# Side-chain swaps in an antibody Fv against the B120 PAN domain

The starting design is an antibody Fv directed at the PAN domain of G-type lectin S-receptor-like serine/threonine-protein kinase B120 from Arabidopsis thaliana.

Target: CERNISVGEDEFLTLKSVKLPDFEIPEHNLVDPEDCRERCLRNCSCNAYSLVGGIGCMIWNQDLVDLQQFEAGGSSLHIRLA

Starting design: VH: QVQLQQSGPRLVRPSQTLSLTCAISGDSVNSDFSTWSWIRQSPSRGLEWLGRTAWYKKWYNYYAVSVKSRITVNPDTSRNQFTLQLNSVTPEDTALYYCARLETSEYGGIYESYWGQGTLVTVSS VL: QSALTQPASVSGSPGQSITISCTGTSSDVSSRSFGSWYQQHPDKAPKVLLYDVNKRSSGVSSRFSGSKSGNTASLTISGLQAEDQADYHCSSEARNNNDVFGGGTKLTVL

Modelled complex:
């Protein structure tokens, strides 16, 4: 992995109440938010992650396609910063 | 309002398969992010989660380690129901069985639950 | 994995406050669902009261509150009422996608 490792905690921007993008990659054995976050950080291709209730971790290794913001409902998406 | 109605036998012989059905009204079994669970309760073990099926673009199945080799939870979109199959039962499988819809937050907590009426199943010769 | 430990019974008088404890292992404490509580009246299915330690499910009275310290989650019921007489179960989701329940606590309102 060639991405810089930040010493701070601000590696992700959280968007709330979204329709999740297409092309999710399930990591459904991971059900803890911190495990999901770490899985994304250790994968240089990972651009975003989400923890989907009842299922588990999902990550995105591509540009985020078909992302929409709802007024209410939807999911939280954690988008990787530089 | 989501309602769950259970059906199935109350007596099953050892070594046979226990099959229970949970019919759903007020929502679709394949609504996005829905989770459908089976939980049993006995005096000796209290509440025991058995497994769940969950929908988002495909079905995801999760089973308790204690029963993983014997359990199947199947959704049925055409009948709007989900079923429990538990193979090779023994008297230790005697319990009150519940189906449930558990609504989870994005952080994993269950903030709301809907339960069937319960089915007491006795495994005995 | 590990069973969550609860007292078998507690009792209180109307108007008093009572606390029910739930103790797990460190792996149980790291779970997102640790500190969840269900209420179960006789011959009825359980109902979620609290989740994520201290958040109340819809329609749950503010008399029900939760806390966590170390490996112990606590459910506190203030202003005890006769209708609070029930079994109370704590729960946790383990890392391997297993849900785990405590043994349950029978609350008697005297």
């Amino acid at each position: 992995c060639e991405r810089n490792i930040s010493v701070g905690e601000d590696e992700f921007l959280t968007l709330k109440s979204v329709k999740l993008p297409d092309f999710e990659i399930p990591e459904h054995n991971l059900v803890d938010p911190e495990d999901c976050r770490e899985r994304c950080l250790r994968n240089c291709s990972c651009n975003a992650y989400s923890l989907v209730g009842g299922i588990g971790c999902m990550i995105w290794n591509q540009d985020l396609v078909d992302l929409q913001q709802f007024e209410a409902g939807g999911s939280s998406l954690h988008i990787r910063l530089a | 309002q989501v309602q769950l109605q259970q059906s199935g036998p109350r007596l099953v012989r050892p070594s046979q398969t226990l099959s229970l059905t949970c019919a759903i009204s007020g929502d679709s079994v394949n609504s996005d992010f829905s989770t459908w669970s089976w939980i049993r309760q006995s005096p000796s073990r209290g509440l025991e989660w058995l497994g769940r099926t969950a929908w988002y673009k495909k079905w995801y199945n999760y089973y308790a380690v204690s029963v993983k080799s014997r359990i199947t939870v199947n959704p049925d979109t055409s009948r709007n129901q989900f079923t429990l199959q538990l193979n090779s039962v023994t008297p230790e499988d005697t319990a009150l069985y519940y189906c449930a819809r558990l609504e989870t937050s994005e952080y994993g907590g269950i903030y709301e639950s809907y339960w069937g009426q319960g089915t007491l199943v006795t495994v005995s010769s | 994995q590990s069973a969550l430990t609860q007292p078998a019974s507690v009792s209180g008088s109307p108007g008093q406050s009572i606390t029910i404890s739930c103790t797990g292992t460190s792996s149980d404490v790291s779970s997102r669902s640790f500190g969840s509580w269900y209420q179960q009246h006789p011959d009825k299915a359980p109902k979620v009261l609290l989740y994520d330690v201290n958040k109340r499910s819809s329609g749950v009275s503010s008399r029900f509150s939760g806390s966590k310290s170390g490996n112990t989650a606590s459910l506190t019921i203030s202003g005890l009422q006769a209708e609070d007489q029930a079994d109370y179960h704590c729960s946790s989701e383990a890392r391997n996608n297993n849900d785990v329940f405590g043994g349950g606590t029978k609350l008697t309102v005297l």

Structures and outcomes are all computed: a prediction, not an assay, decides each comparison. Numbering is sequential along each chain, and binder positions are marked VH or VL.

The Fv sits over the target's V52–G53–G54–I55 turn. VH F33 lies against V52, VH R52 and T104 hydrogen-bond to the glycine backbone, and VH A54, Y60 and Y62 surround I55. Farther out, VH K57 forms a salt bridge with target E24, and VH E106 hydrogen-bonds to target S76. VL R32 and N97 rest on target P33 and V31 respectively, while VL R95 pairs with target D35.

## Round 1

Model output for VH K57→P / VH E106→T / VL E93→W / VL N97→H: greatly impaired binding. The complex has no reliable pose, so the new contacts are unknown. Proline cannot keep the VH K57 salt bridge to target E24, which is one plausible cost among the four swaps. The starting design stays.

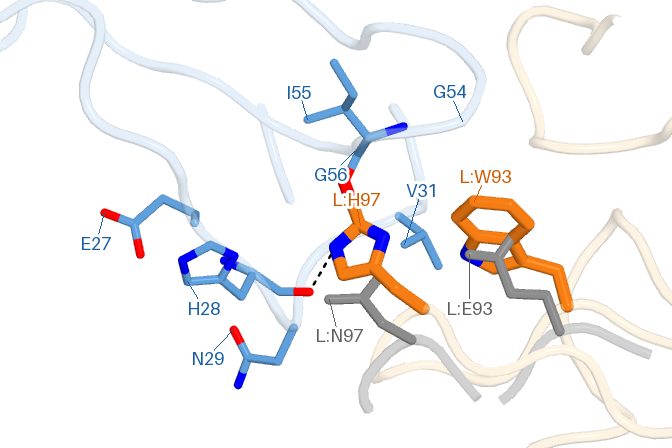
VL N97→H / VL E93→W near target H28, V31 and I55, with the old binder overlaid on the new pose, old side chains gray, new ones orange and target residues blue. The close-ups each come from a single predicted structure, whose polar contacts are dashed; only those that persist from model to model count as bonds in the text.

## Round 2

When it comes to VL R32→V / VL E93→A / VL R95→S, predicted binding stays about where it was. Removing the arginines gives up packing on target P33 and the salt bridge to D35. Meanwhile VL A93 settles against target V31, which the glutamate only grazed, and VH F33 reaches target G74 and S75. Gains may offset losses, and the swaps are not kept.

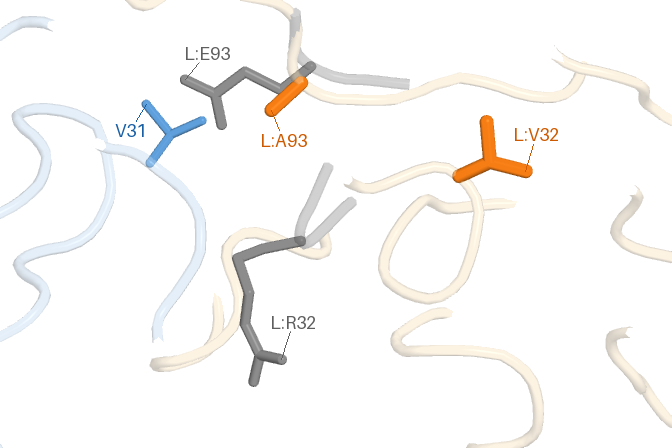
VL R32→V / VL E93→A with target V31, the old binder overlaid on the new pose.

## Round 3

Against the best design so far, VH F33→H / VH E106→Q / VL R32→S is predicted to make a poorer binder. In CDR-H1, histidine reaches target G74 and S75 but leaves V52, perhaps sacrificing useful hydrophobic contact. VH Q106 keeps the hydrogen bond to target S76, while the short VL S32 only brushes target P33. The set is dropped.

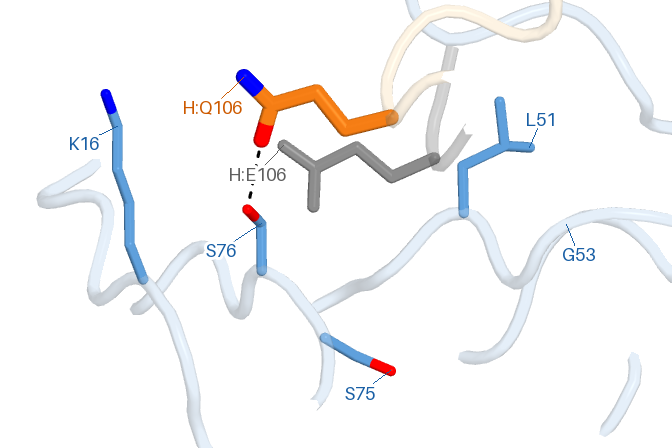
VH E106→Q beside target L51, G53 and S76.

## Round 4

Following VH T35→V / VH I110→L / VL N97→Q, the modelled complex shows essentially unchanged binding. VH V35 lies on target G54 as threonine did, suggesting that the hydroxyl is dispensable, and VH L110 joins it there. VL Q97 loses target V31, while salt bridges appear elsewhere to target D22 and D32. Nothing carries forward.

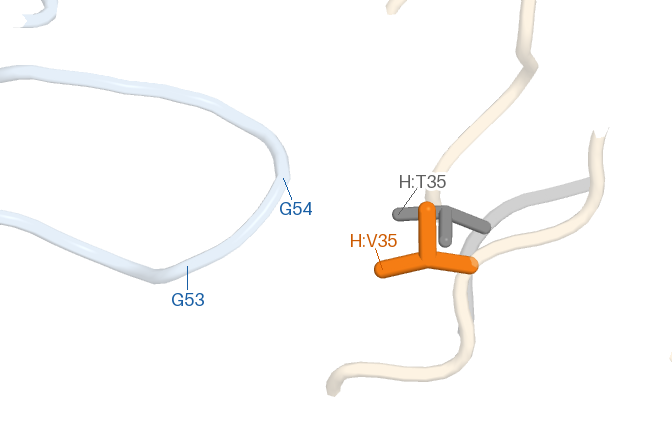
VH T35→V beside target G53 and G54.

## Round 5

Model output for VH R52→M / VH S105→H / VL N97→L: impaired binding. Methionine in CDR-H2 cannot replace the arginine's hydrogen bond to the target G54 backbone, and VL L97 loses target V31. Either loss could matter, whereas VH H105 skims target G53 much as serine did. The starting design remains the best so far.

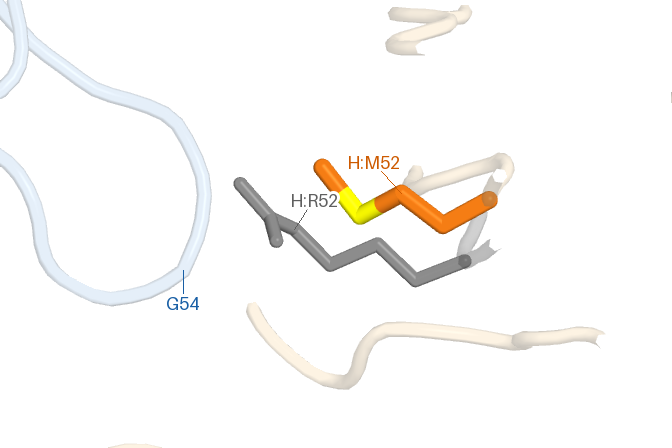
VH R52→M beside target G54.

## Round 6

With VH F33→L / VH T35→Y / VL R32→F / VL N97→T, predicted binding gets much worse. The original residues meet target V52, G54, P33 and V31 respectively, but the new pose is too uncertain to show what replaces those contacts. Tyrosine may be too bulky beside the glycine turn. All four swaps are discarded.

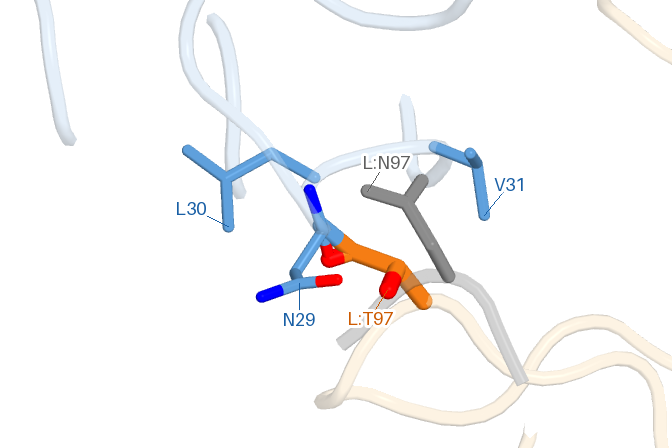
VL N97→T near target N29, L30 and V31, the old binder overlaid on the new pose.

## Round 7

Against the best design so far, VH W55→M / VH E106→H / VL S30→D is predicted to make a far poorer binder. VH H106 lies against target K16 and S76 without the glutamate's hydrogen bond. VH M55 stays marginal, and VL D30 loses a faint contact with target D32, possibly through charge repulsion. The pose shifts, taking VH F33 off target V52, and the set is dropped.

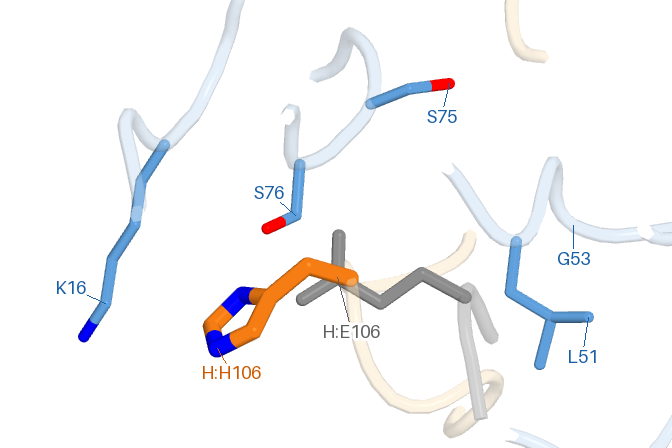
VH E106→H beside target K16, L51 and S76.

## Round 8

Following VH F33→Y / VL S33→N / VL E93→L, the modelled complex shows slightly improved binding. VH Y33 keeps its ring on target V52, extends to G74 and S75, and hydrogen-bonds to S75. It appears to combine phenylalanine's packing with the polar reach seen for histidine.

VL L93 puts a hydrophobic side chain on target V31 in place of a nearby acid, and VL N33 makes only light contact. Elsewhere, VH E106 loses its bond to target S76. No swap is isolated, and all three carry forward.

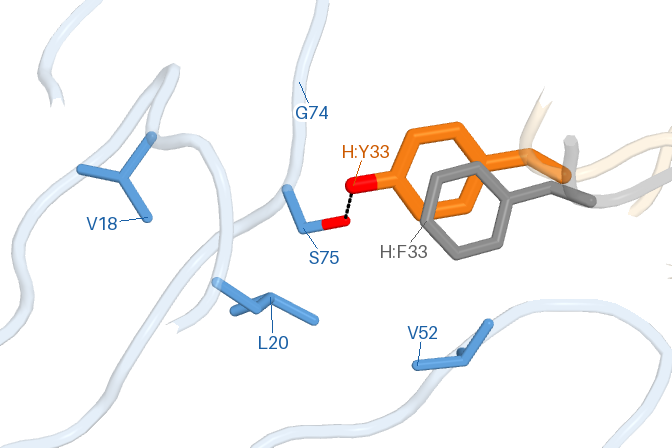
VH F33→Y among target V52, G74 and S75.

## Round 9

Model output for VH Y107→D / VH I110→V / VL N54→S / VL A94→I: essentially unaltered binding. Aspartate in CDR-H3 gives up the tyrosine's packing on target P33, and the other swapped positions have little or no contact. New packing of VH T35 on target G54 and VH Y56 on target V52 may compensate. The round 8 design stays.

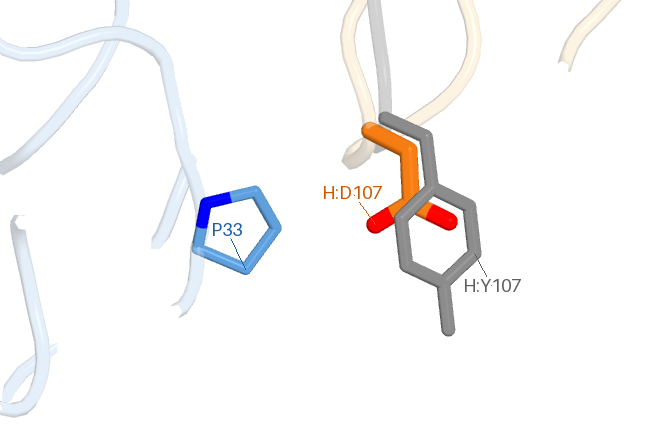
VH Y107→D beside target P33.

## Round 10

When it comes to VH W55→Y / VH S105→T / VL S31→R / VL R95→S, predicted binding gets better. Where serine had no lasting contact, VL R31 lies against target D32, bonds to it through its own backbone, and takes over the target D35 salt bridge from VL R95. This acidic patch may be better served from CDR-L1 than from CDR-L3.

The two new VH residues only graze the target, although VH E106 gains bonds to the backbone of target G53 and S76. All four swaps are kept and share the credit.

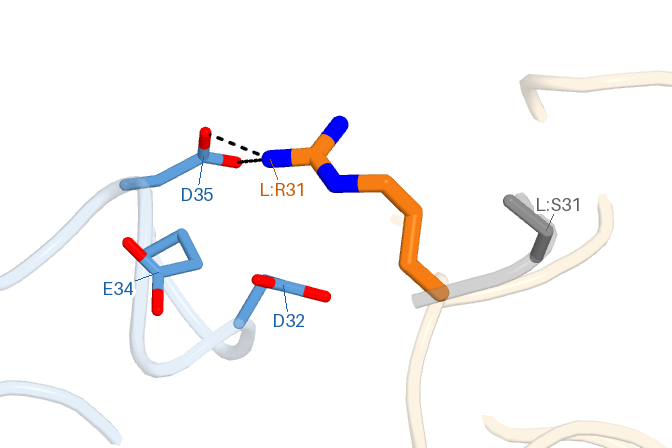
VL S31→R beside target D32, E34 and D35.

## Round 11

Against the best design so far, VH T35→V / VH I110→V / VL A94→I is predicted to make a slightly better binder. VH V35 still skims the target's glycines, VH V110 has no stable contact, and VL I94 only brushes target V31. The contacts do not explain the gain. All three swaps carry forward.

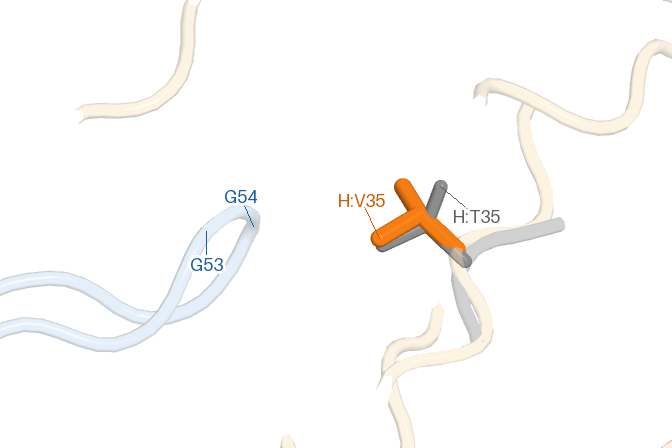
VH T35→V beside target G53 and G54.

## Round 12

Following VH V35→S / VH E106→T / VH G108→Y / VL S95→T, the modelled complex shows greatly impaired binding. VH T106 abandons the glutamate's bonds to target G53 and S76 for contacts with V31, V52 and G54, while VH Y108 lands on target P33. This suggests a rearranged CDR-H3. VH Y33 also loses its bonds to target S75, and the other two swaps offer little contact. None is kept.

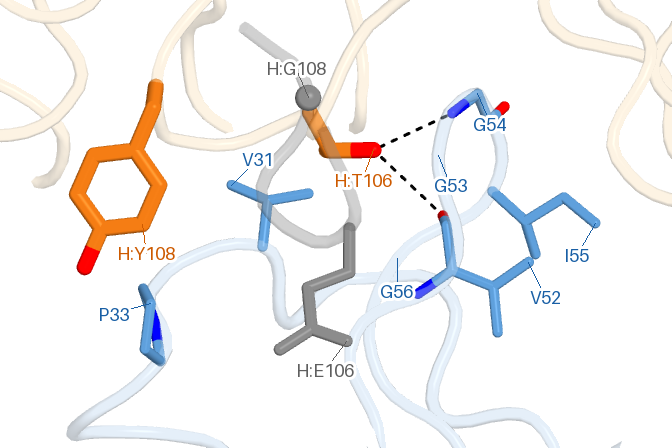
VH E106→T / VH G108→Y near target V31, P33, V52 and G54, the old binder overlaid on the new pose.

## Round 13

Model output for VH K57→M / VH T104→Q / VL N33→Y / VL S95→F: about the same binding. VH M57 loses the salt bridge to target E24 and the bonds to the L20 and P21 backbone. VH Q104 may compensate by reaching target G53 and bonding to the G54 backbone. Neither new VL aromatic finds firm contact. The round 11 design stays.

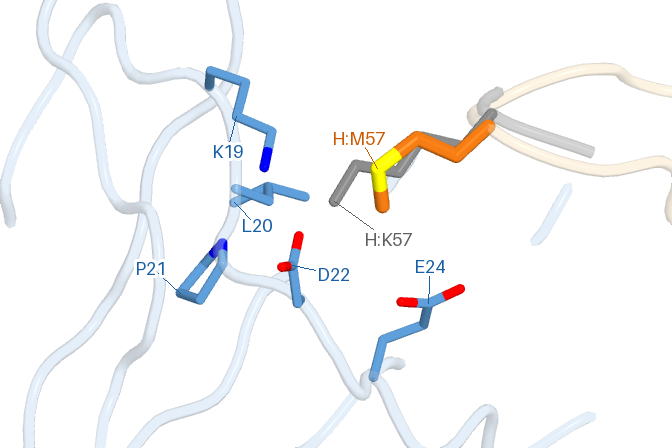
VH K57→M beside target L20, P21 and E24.

## Round 14

With VH K58→Q / VH Y107→D / VL S30→G, predicted binding gets much worse. Aspartate removes a ring that covers target P33 and L51, while the other two positions are peripheral. The same swap is tolerated in round 9, where the tyrosine covers only P33, so its cost may depend on the surrounding design. The set is discarded.

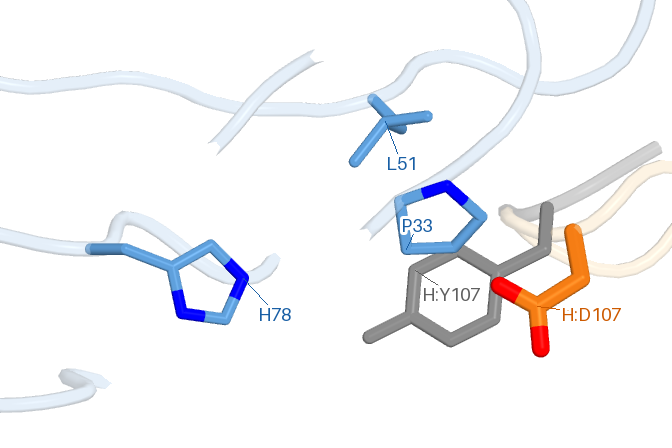
VH Y107→D beside target P33, L51 and H78.

## Round 15

Against the best design so far, VH A54→T / VL N33→Y / VL S95→L is predicted to make a poorer binder. VH T54 adds a bond to the target G54 backbone, but bonds to the target L20 and S75 backbone disappear elsewhere. The larger VL residues gain no firm contact, and VL D28 ends up near target D32 and D35, where repulsion is plausible. The swaps are dropped.

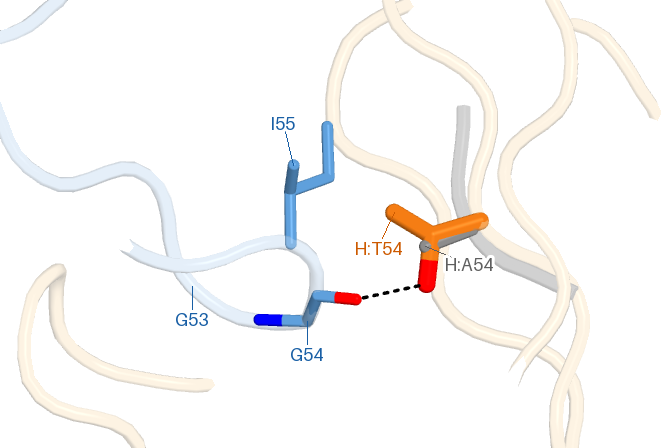
VH A54→T beside target G53, G54 and I55.

## Round 16

Following VL S30→G / VL S95→R / VL N97→Q, the modelled complex shows greatly impaired binding. VL N97 by now bonds to the backbone of target H28 and I55 as well as resting on V31, and the longer glutamine loses all of this. That may be why this set fares worse than round 4, where glutamine gives up only packing. VL R95 gains a salt bridge to target D32, and VL G30 stays out of contact. None is kept.

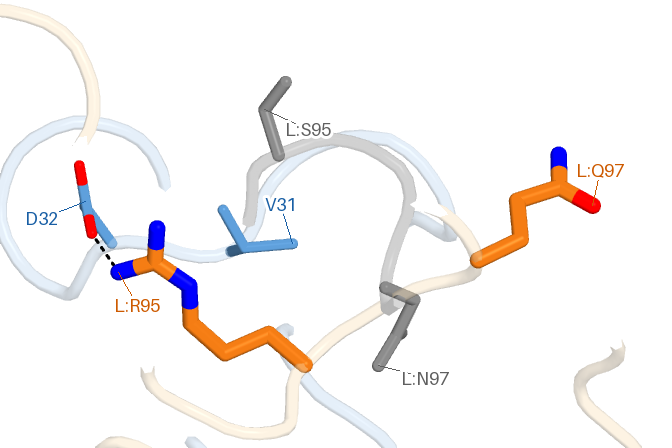
VL N97→Q / VL S95→R near target V31 and D32, the old binder overlaid on the new pose.

## Round 17

Model output for VH R52→L / VH T104→F / VL S95→L / VL N97→D: greatly impaired binding. VH L52 and VL D97 lack side-chain hydrogen-bond donors, and these positions lose their bonds to the backbone of target G54, H28 and I55. VH F104 and VL L95 add packing around target G54 in a shifted pose, apparently too little to compensate. The set is dropped.

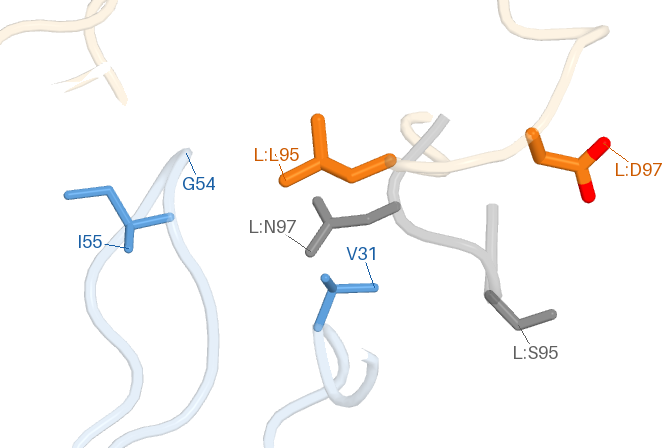
VL N97→D / VL S95→L near target V31, G54 and I55, the old binder overlaid on the new pose.

## The final design and what the target wants

The best design overall comes from round 11 and is predicted to bind far better than the start, with a confidently modelled interface. It carries VH F33→Y / T35→V / W55→Y / S105→T / I110→V and VL S31→R / S33→N / E93→L / A94→I / R95→S.

Final design: VH: QVQLQQSGPRLVRPSQTLSLTCAISGDSVNSDYSVWSWIRQSPSRGLEWLGRTAYYKKWYNYYAVSVKSRITVNPDTSRNQFTLQLNSVTPEDTALYYCARLETTEYGGVYESYWGQGTLVTVSS VL: QSALTQPASVSGSPGQSITISCTGTSSDVSRRNFGSWYQQHPDKAPKVLLYDVNKRSSGVSSRFSGSKSGNTASLTISGLQAEDQADYHCSSLISNNNDVFGGGTKLTVL

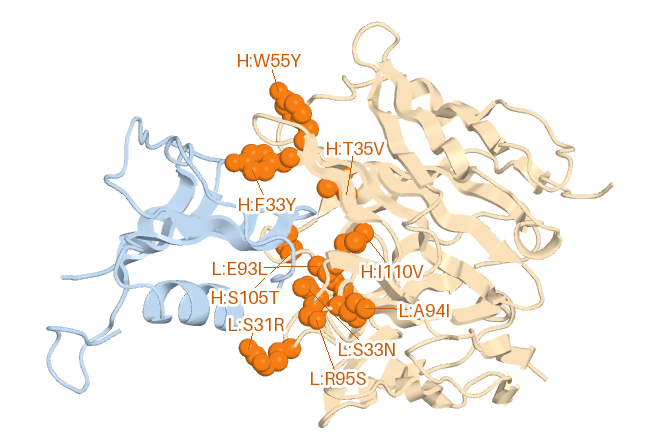
The final complex, with the target pale blue, the binder pale orange and side chains that differ from the start as orange spheres.

The predictions favor hydrogen bonds to the backbone in and around the target's glycine turn, supplied by VH R52, VH E106 and VL N97. Aromatic packing surrounds these bonds: VH Y33 spans target V52 and S75, VH Y56 meets target L20, VH Y60 and Y62 cover target H28 and I55, and VH Y107 lies on target P33 and L51. The small VH A54 fits against the turn itself.

At the edges, they favor hydrophobic VL L93 on target V31, VL R32 against target P33, and a positive charge for target D35 from VL R31, paired with a small VL S95. VH K57 complements target E24 but appears replaceable.

They disfavor sets that replace VH R52 or E106, and nearly all that replace VL N97. Extra packing or a new salt bridge does not reliably repay lost backbone bonds. Because every swap comes with others, these preferences for individual positions remain inferences.